Fitting an antibody to a bacterial anti-sigma factor antagonist

A glutamate in a surface loop marked the center of the site on this target, a bacterial anti-sigma factor antagonist. Around it lay more acidic side chains, several arginines and the valine that ends the chain. All structures and outcomes here were computed rather than measured, so every effect on binding is a prediction.

Target sequence: MLNGDSIMEEKQINFTEKDINEVTVMCIKDERLDSRISHLYKQEFVKMKDAGIHDVVVDLSDVDFIDSSGLGSLLLGRRLFTADEGDLRIVGAHEKVSKMFEIAKLDRVFEFFDDLDSAVESFNEADV

Starting antibody Fv: VH: QVQLQQSGTELMRPGASVKISCKAFGYTFTEYPMNWMKQRPGQGLDWIGYINPANGETTNNRKFKGKATLTVDRSSSTAYMELSSLTSEDSAVYYCARLYRSYGGFYYWGQGTLVTVSA VL: DIVLTQSPTYLAVSLGQRATISCRASESLKKGSINRLHWYQQKPGQPPKLLIYRASLLASGIPARFSGSGSRTDFTLTINPVETDDVATYYCQQDLSLPLTFGSGTKLEIK

The two are predicted to dock like this:
């Protein structure tokens, strides 16, 4: 059976990225964030960390399913960003996906927002 | 590894002044305000104020106006608090503290400086 | 100034049971969608340690048996299950407005 290792140079995950007021917004376009692709998202978070990015919003609006591997990738990303006093915050998680965070007891770890503007503004804190 | 290291215990007489220090390690000192708290033995915490190390500007709790003066030395990454006209009411542990930027809470604390004022 | 009233002042709880600590603010601590209330643990001879920020979120390194809830003026810190390491004094703190203020504290003991 032929191994397609040379094809691994092509991106196997689908997301968009933009900056709003010095916050990086990653919109995940994969419908399933699971063990098939979670390691690729971990690599993207490491790239962001290495580039000095530490204030991140992940938009899960297009994500229909997440499992423990997918949750683990988000948790790694958050750990990387909090090491620089940043965070990984969530917007757009639908009821089914939000329930998976609750079952994993991560609803007290991640900060969730209903809309993107609120998530971005959450990084603007008091001056003390 | 952010660290705040405070000066040691001060044994003072009424009417004197004392200046305690908080040396910052592991981050760019001028990017974050430095806050000070007072805690009398067995009691809660009072916020004294903060100083912006970049420009030396301060915001003080009115309860400590005329009592506490906050300054910095940027070259040594050190914040100072001077307490004047000491009385027994000034006997307390004093802490410097800095926010964790994205949390909004005081994550980094000095170890505390005990000031004891006695006749 | 915003007053934070904690109850109870003293709390004795059996190992393995639930401890519940209340903090009530004299005015709403909500700015937008964010409740500006934080919880700290303090053991004798140590500085306070941040447990919970923004009412409900765990600070780095804090075990999940600590949880925060509440909104606007009424907030709760829950420790479940209580362990011997939890013997300490607990403070709430607000940063909605200056001056920053702390609650008067709740001392937790094992009975």
């Amino acid at each position: 059976m032929l191994n397609g290792d040379s094809i691994m140079e092509e991106k196997q995950i689908n997301f968009t990225e933009k900056d709003i007021n010095e916050v990086t917004v990653m919109c995940i376009k994969d419908e399933r964030l699971d063990s098939r692709i979670s390691h690729l998202y971990k690599q993207e978070f490491v790239k962001m960390k290495d580039a000095g990015i530490h204030d991140v919003v992940v938009d899960l609006s297009d994500v229909d399913f997440i499992d423990s591997s997918g949750l683990g990738s988000l948790l790694l990303g958050r750990r990387l960003f909090t090491a620089d006093e940043g965070d990984l915050r969530i917007v757009g998680a639908h009821e089914k996906v939000s329930k998976m965070f609750e079952i994993a007891k991560l609803d007290r770890v991640f900060e969730f927002f209903d809309d993107l503007d609120s998530a971005v503004e959450s990084f603007n804190e008091a001056d003390v | 590894q952010v660290q705040l290291q405070q000066s040691g215990t001060e044994l003072m007489r009424p009417g004197a002044s004392v200046k305690i220090s908080c040396k910052a390690f592991g981050y760019t000192f001028t990017e974050y305000p430095m806050n000070w708290m007072k805690q009398r033995p067995g009691q809660g915490l009072d916020w004294i104020g903060y100083i912006n190390p970049a420009n030396g500007e301060t915001t003080n709790n009115r309860k400590f106006k005329g009592k506490a003066t906050l300054t910095v030395d940027r070259s040594s990454s050190t914040a100072y608090m001077e307490l004047s006209s000491l009385t027994s009411e000034d006997s307390a542990v004093y802490y410097c503290a800095r926010l964790y930027r994205s949390y909004g809470g005081f994550y980094y604390w000095g170890q505390g400086t005990l000031v004891t004022v006695s006749a | 100034d915003i007053v934070l009233t904690q109850s109870p002042t003293y709390l004795a709880v059996s190992l393995g049971q639930r401890a519940t600590i209340s903090c009530r603010a004299s005015e709403s601590l909500k700015k937008g969608s964010i409740n500006r209330l934080h919880w700290y643990q303090q053991k004798p001879g140590q500085p306070p340690k941040l447990l919970i920020y923004r009412a409900s979120l765990l600070a780095s390194g804090i075990p999940a048996r600590f949880s925060g809830s509440g909104s606007r003026t009424d907030f709760t810190l829950t420790i479940n299950p209580v362990e011997t390491d939890d013997v300490a004094t607990y403070y709430c703190q607000q940063d909605l407005s200056l001056p920053l203020t702390f609650g008067s504290g709740t001392k937790l003991e094992i009975k």

Numbering runs sequentially along each chain. Antibody residues are labeled heavy or light, and all others belong to the target. In the starting model, heavy CDR-H3 gathered around that glutamate, Glu85, both chains cradled Val128, and light CDR-L2 lay along Arg108 and Glu111. Each step was compared with the current lead, initially this Fv.

The first step combined heavy Y100I/Y108T with light I34F. Both tyrosines had rested against Glu85, heavy Tyr100 also hydrogen-bonding to the Thr82 backbone, while light Ile34 lay against Ser122. The variant was predicted to bind far more weakly and could not be placed reliably. Isoleucine cannot make that side-chain hydrogen bond, but the blame could not be assigned to one mutation.

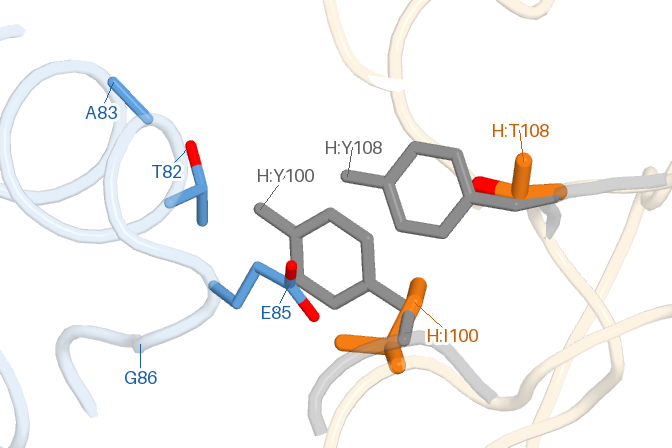
Heavy Y100I/Y108T overlaid on the lead's pose near Thr82 and Glu85, with old side chains gray, new ones orange and target residues blue. In every panel, a dashed line is a polar contact in that particular model; the discussion ignores those that don't recur across predictions.

Light S33K replaced a CDR-L1 serine that only grazed Phe113. It came out behind in the prediction, with an uncertain binding geometry. A long, charged side chain may have been awkward beside the aromatic ring.

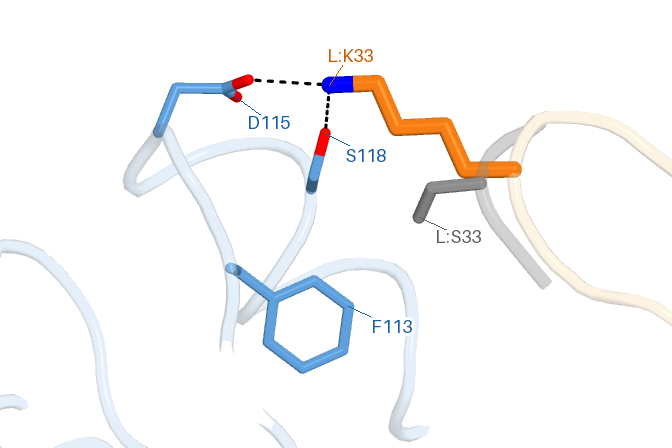
Light S33K near Phe113, Asp115 and Ser118.

Light L57N put a polar amide where a leucine had leaned on Glu111. The mutation was computed to be unfavorable, and the model settled on no clear arrangement. The leucine's nonpolar bulk may have helped seat CDR-L2 in this background.

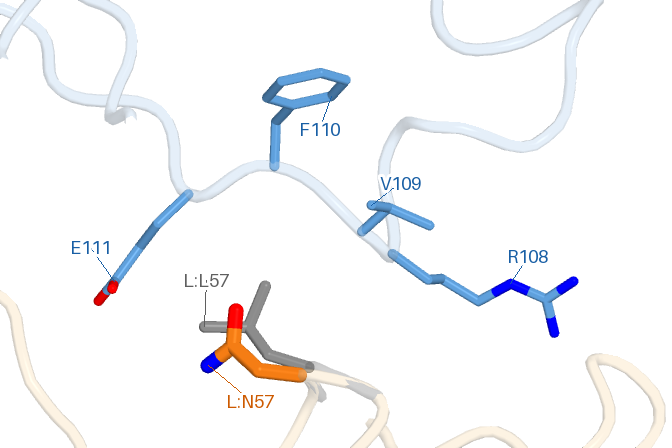
Light L57N overlaid on the lead's pose beside Arg108 and Glu111.

Next came light S33I/L98E/L100F. Light Ser33 had brushed Phe113, light Leu98 had brushed Val128, and light Leu100 had sat against that valine. By the model, this variant was much less likely to bind, and its placement was unresolved. Adding charge and bulk around a small hydrophobic residue was a plausible cause, though no mutation was tested alone.

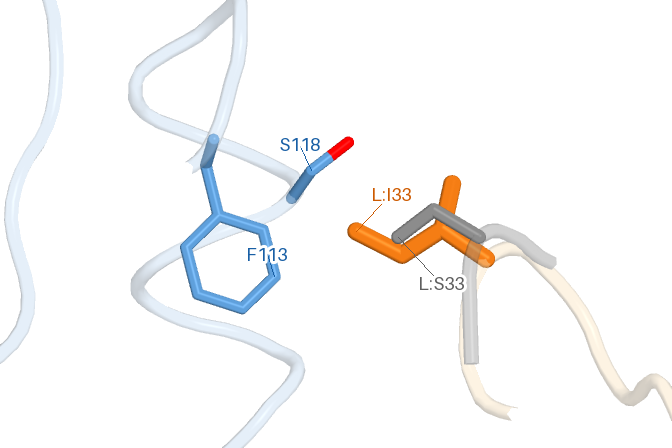
Light S33I overlaid on the lead's pose near Phe113 and Ser118.

Heavy Y108K exchanged an aromatic ring lying against Glu85 for a lysine. It was predicted to be strongly deleterious and gave no dependable complex. Although lysine complements glutamate in charge, the ring probably supplied packing or support for CDR-H3 that a flexible chain could not.

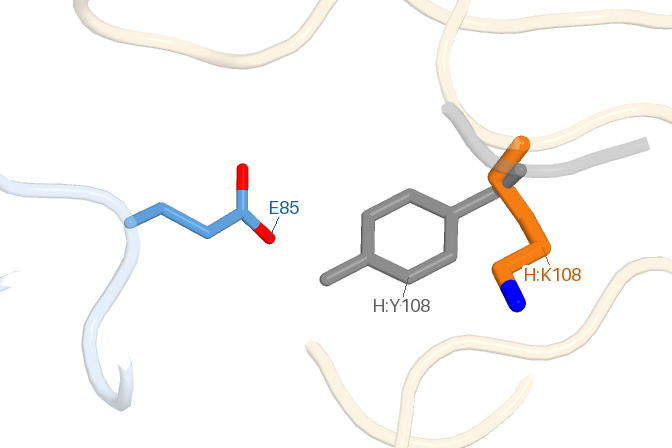
Heavy Y108K beside Glu85.

Heavy P33V changed a CDR-H1 proline that touched Val128. The prediction was neutral, so the lead stayed. The valine made no lasting target contact and heavy Tyr50 lost its hold on Val128, while light Leu58 gained packing against Arg108. The proline's contact seemed dispensable here.

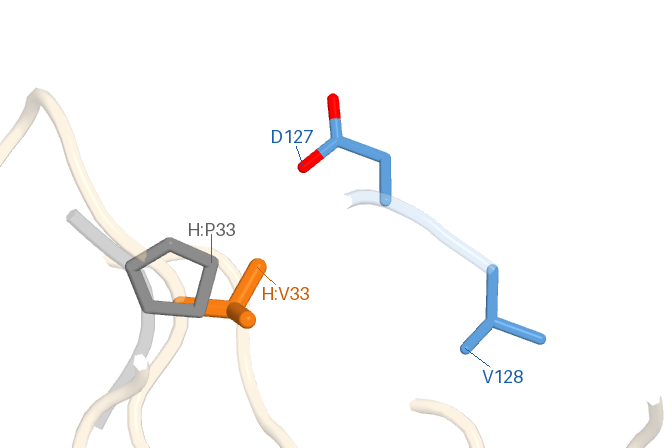
Heavy P33V near Asp127 and Val128.

Heavy P33K/R101H/Y103E altered that same proline, a tyrosine skimming Arg78 and Thr82, and an arginine that engaged His54, Asp55 and Glu85. The combination came out far behind in the prediction, without a trustworthy pose. Histidine lacks arginine's reach and dependable charge, making loss of the Asp55 salt bridge a suspect, but the other mutations could have contributed.

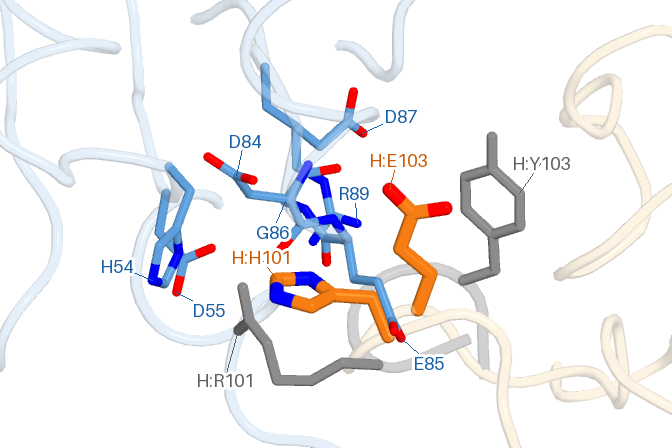
Heavy R101H/Y103E overlaid on the lead's pose near His54, Asp55 and Glu85.

Light R54N replaced an arginine that formed a salt bridge with Glu111 and a hydrogen bond to the Ser122 backbone, while sitting close to the like-charged Arg89. The variant was predicted to bind much more weakly and found no convincing position. The arginine's attractions apparently outweighed any repulsion.

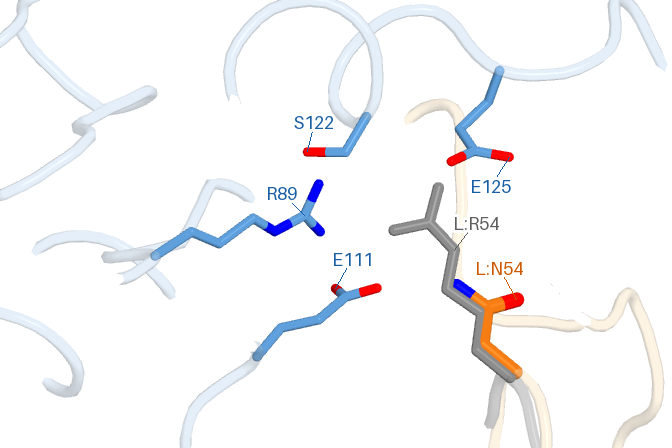
Light R54N overlaid on the lead's pose among Arg89, Glu111, Ser122 and Glu125.

Light L58D changed a residue whose contact with Arg108 was a hydrogen bond between backbones. It was computed to be favorable and became the current lead. The aspartate kept that bond, packed against Arg108 and formed a salt bridge with it, while the backbone of light Phe66 also bonded to the arginine. Adding a matching charge to an existing backbone contact probably explained the gain.

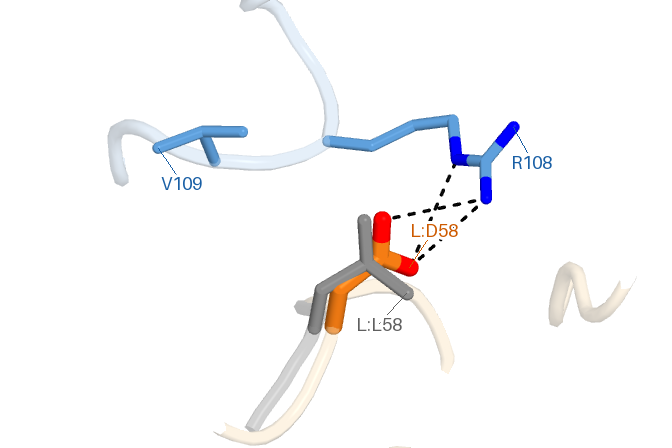
Light L58D beside Arg108 and Val109.

Light L57N was then tried on this lead, where the leucine touched both Arg108 and Glu111. The model made binding far less likely and could not place the antibody with confidence. In this setting, the leucine may have helped hold Arg108 in position.

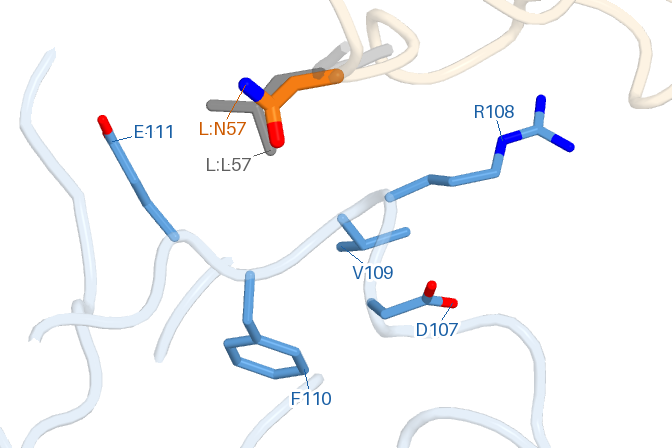
Light L57N overlaid on the lead's pose along Asp107 to Glu111.

Heavy L99I swapped a leucine resting on Val128 for its isomer. The variant was predicted to bind more tightly and took over as lead. Isoleucine touched the same valine, so the contacts did not explain the gain, though its earlier branching may have fitted better.

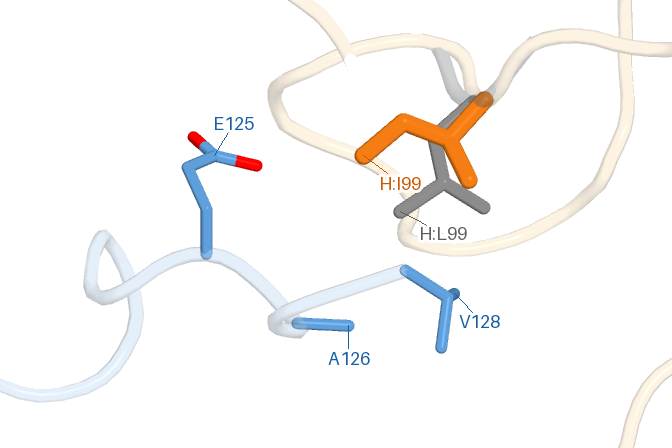
Heavy L99I near Glu125, Ala126 and Val128.

Heavy Y100R replaced the tyrosine that bonded to the Thr82 backbone and lay against Glu85. It came out ahead in the prediction and was carried forward. Arginine preserved both interactions, although the heavy Ser102 side chain lost a bond to the Glu85 backbone. No new salt bridge appeared, but positive charge may have suited the acidic neighborhood.

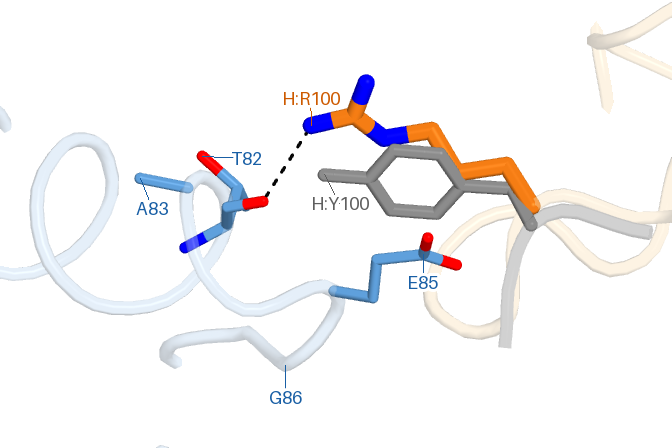
Heavy Y100R beside Thr82 and Glu85.

Light L57N was tested again, with the leucine still touching Arg108 and Glu111. This time it was predicted to be neutral and was not adopted. Asparagine kept only the Glu111 contact, and light Tyr53 and light Asp58 lost hydrogen bonds to Arg78 and the Arg108 backbone. Meanwhile, heavy Asn35 gained contact with Val128, and heavy Arg101 shifted toward His54 and Asp84. The leucine's value evidently depended on background, perhaps because the revised heavy chain could compensate.

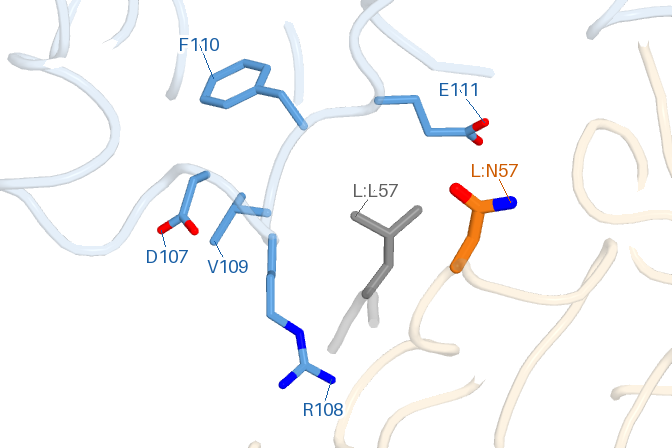
Light L57N along Asp107 to Glu111.

Heavy S102T added a methyl group to a serine that bonded to Gly86, Arg89 and, backbone to backbone, Glu85. Binding was predicted to be weaker. Threonine picked up contacts with Asp87 and Phe123 but lost the Glu85 bond, suggesting that the extra bulk displaced a closely fitted backbone.

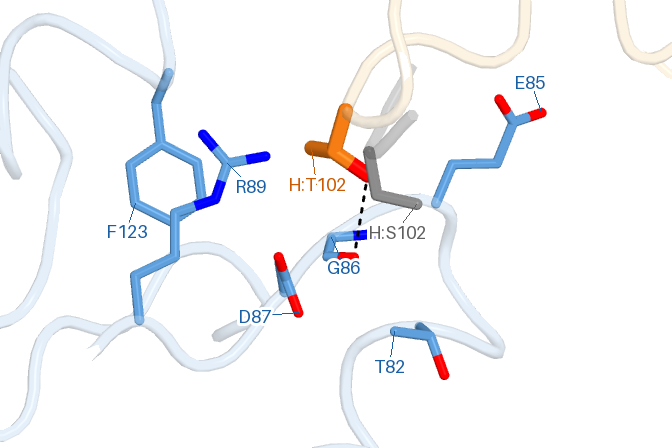
Heavy S102T among Glu85, Gly86, Asp87, Arg89 and Phe123.

Heavy Y32R/P33V was then combined with light D95Y. Heavy Tyr32 had hydrogen-bonded to Glu85, heavy Pro33 had touched Val128, and light Asp95 had no persistent partner. The set was predicted to be beneficial and became the current lead. Heavy Arg32 formed a salt bridge with Glu85, and heavy Val33 packed on Asp127 and Val128, its backbone bonding to Asp127. Light Tyr95 lay against Glu125 and hydrogen-bonded to it, and heavy Ser102 regained its lost bond. Better charge matching was a plausible reason, but the credit belonged to the set, and heavy P33V alone had earlier been neutral.

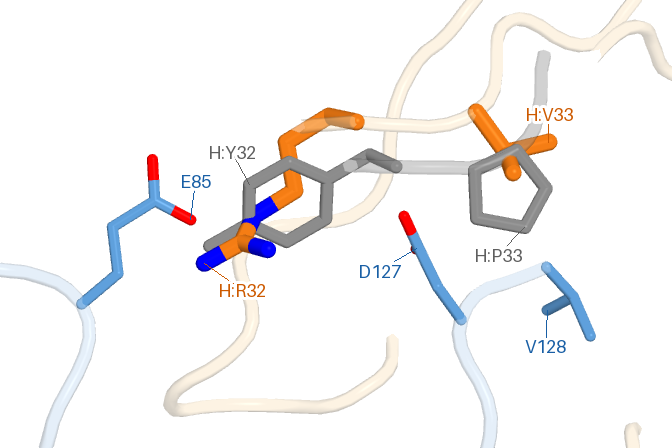
Heavy Y32R/P33V near Glu85, Asp127 and Val128.

Heavy R32Y/V33P with light D58L restored starting residues at positions engaging Glu85, Asp127, Val128 and Arg108. This was computed to be strongly unfavorable. Heavy Tyr32 still hydrogen-bonded to Glu85 and light Leu58 still touched Arg108, but the salt bridges were gone, as was the bond to Asp127. The result supported the importance of these polar contacts without separating their contributions.

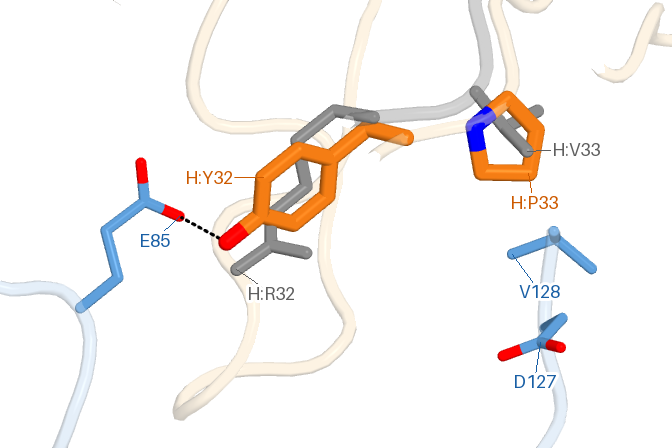
Heavy R32Y/V33P near Glu85, Asp127 and Val128.

Light Y95L replaced the tyrosine that packed against and bonded to Glu125. The variant came out about level in the prediction, and the lead was kept. Leucine left Glu125 and merely grazed Val128, so the tyrosine's contacts appeared inessential.

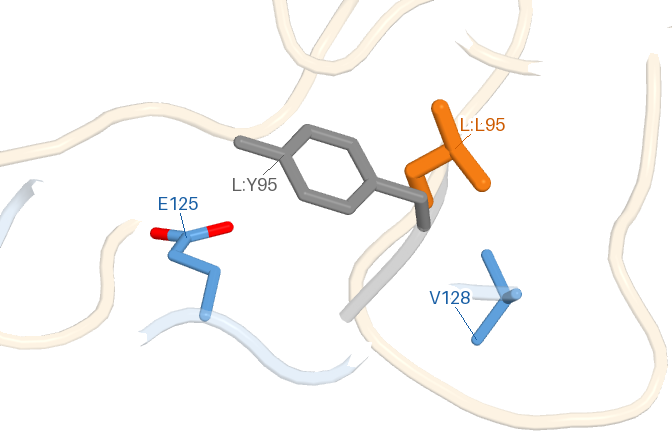
Light Y95L near Glu125 and Val128.

The best design overall carried heavy Y32R/P33V/L99I/Y100R and light L58D/D95Y. It was predicted to bind far more tightly than the starting Fv, with a confidently modeled interface.

Final antibody Fv: VH: QVQLQQSGTELMRPGASVKISCKAFGYTFTERVMNWMKQRPGQGLDWIGYINPANGETTNNRKFKGKATLTVDRSSSTAYMELSSLTSEDSAVYYCARIRRSYGGFYYWGQGTLVTVSA VL: DIVLTQSPTYLAVSLGQRATISCRASESLKKGSINRLHWYQQKPGQPPKLLIYRASLDASGIPARFSGSGSRTDFTLTINPVETDDVATYYCQQYLSLPLTFGSGTKLEIK

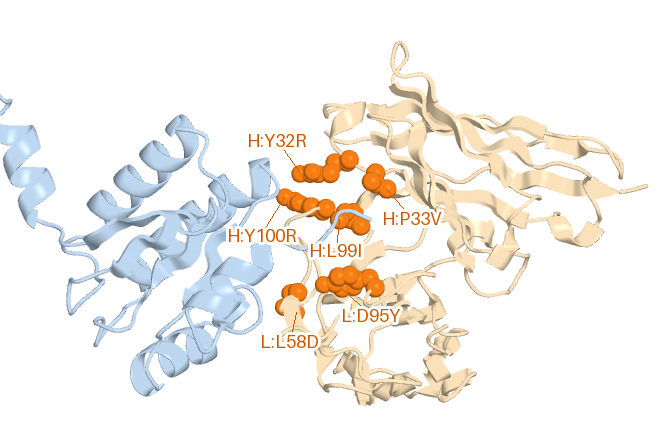
The final complex, with the target pale blue, the antibody pale orange and side chains that differ from the start as orange spheres.

For this target, the predictions favored charges matched to specific partners. Around Glu85 and Asp55, the best design had arginines at heavy 32, 98, 100 and 101, with a small serine at heavy 102 and an aromatic ring at heavy 108. Glu111 and Glu125 were met by arginines at light 54 and 36, whereas Arg108 favored aspartate at light 58, with leucine the safer neighbor at light 57. Val128 suited aliphatic packing, notably isoleucine at heavy 99, while light 95 accepted tyrosine or leucine. The predictions argued against replacing light Arg54 with a short neutral residue, enlarging heavy Ser102, or placing lysine at heavy 108 or light 33. Positive charge alone was not enough, even on this acidic surface.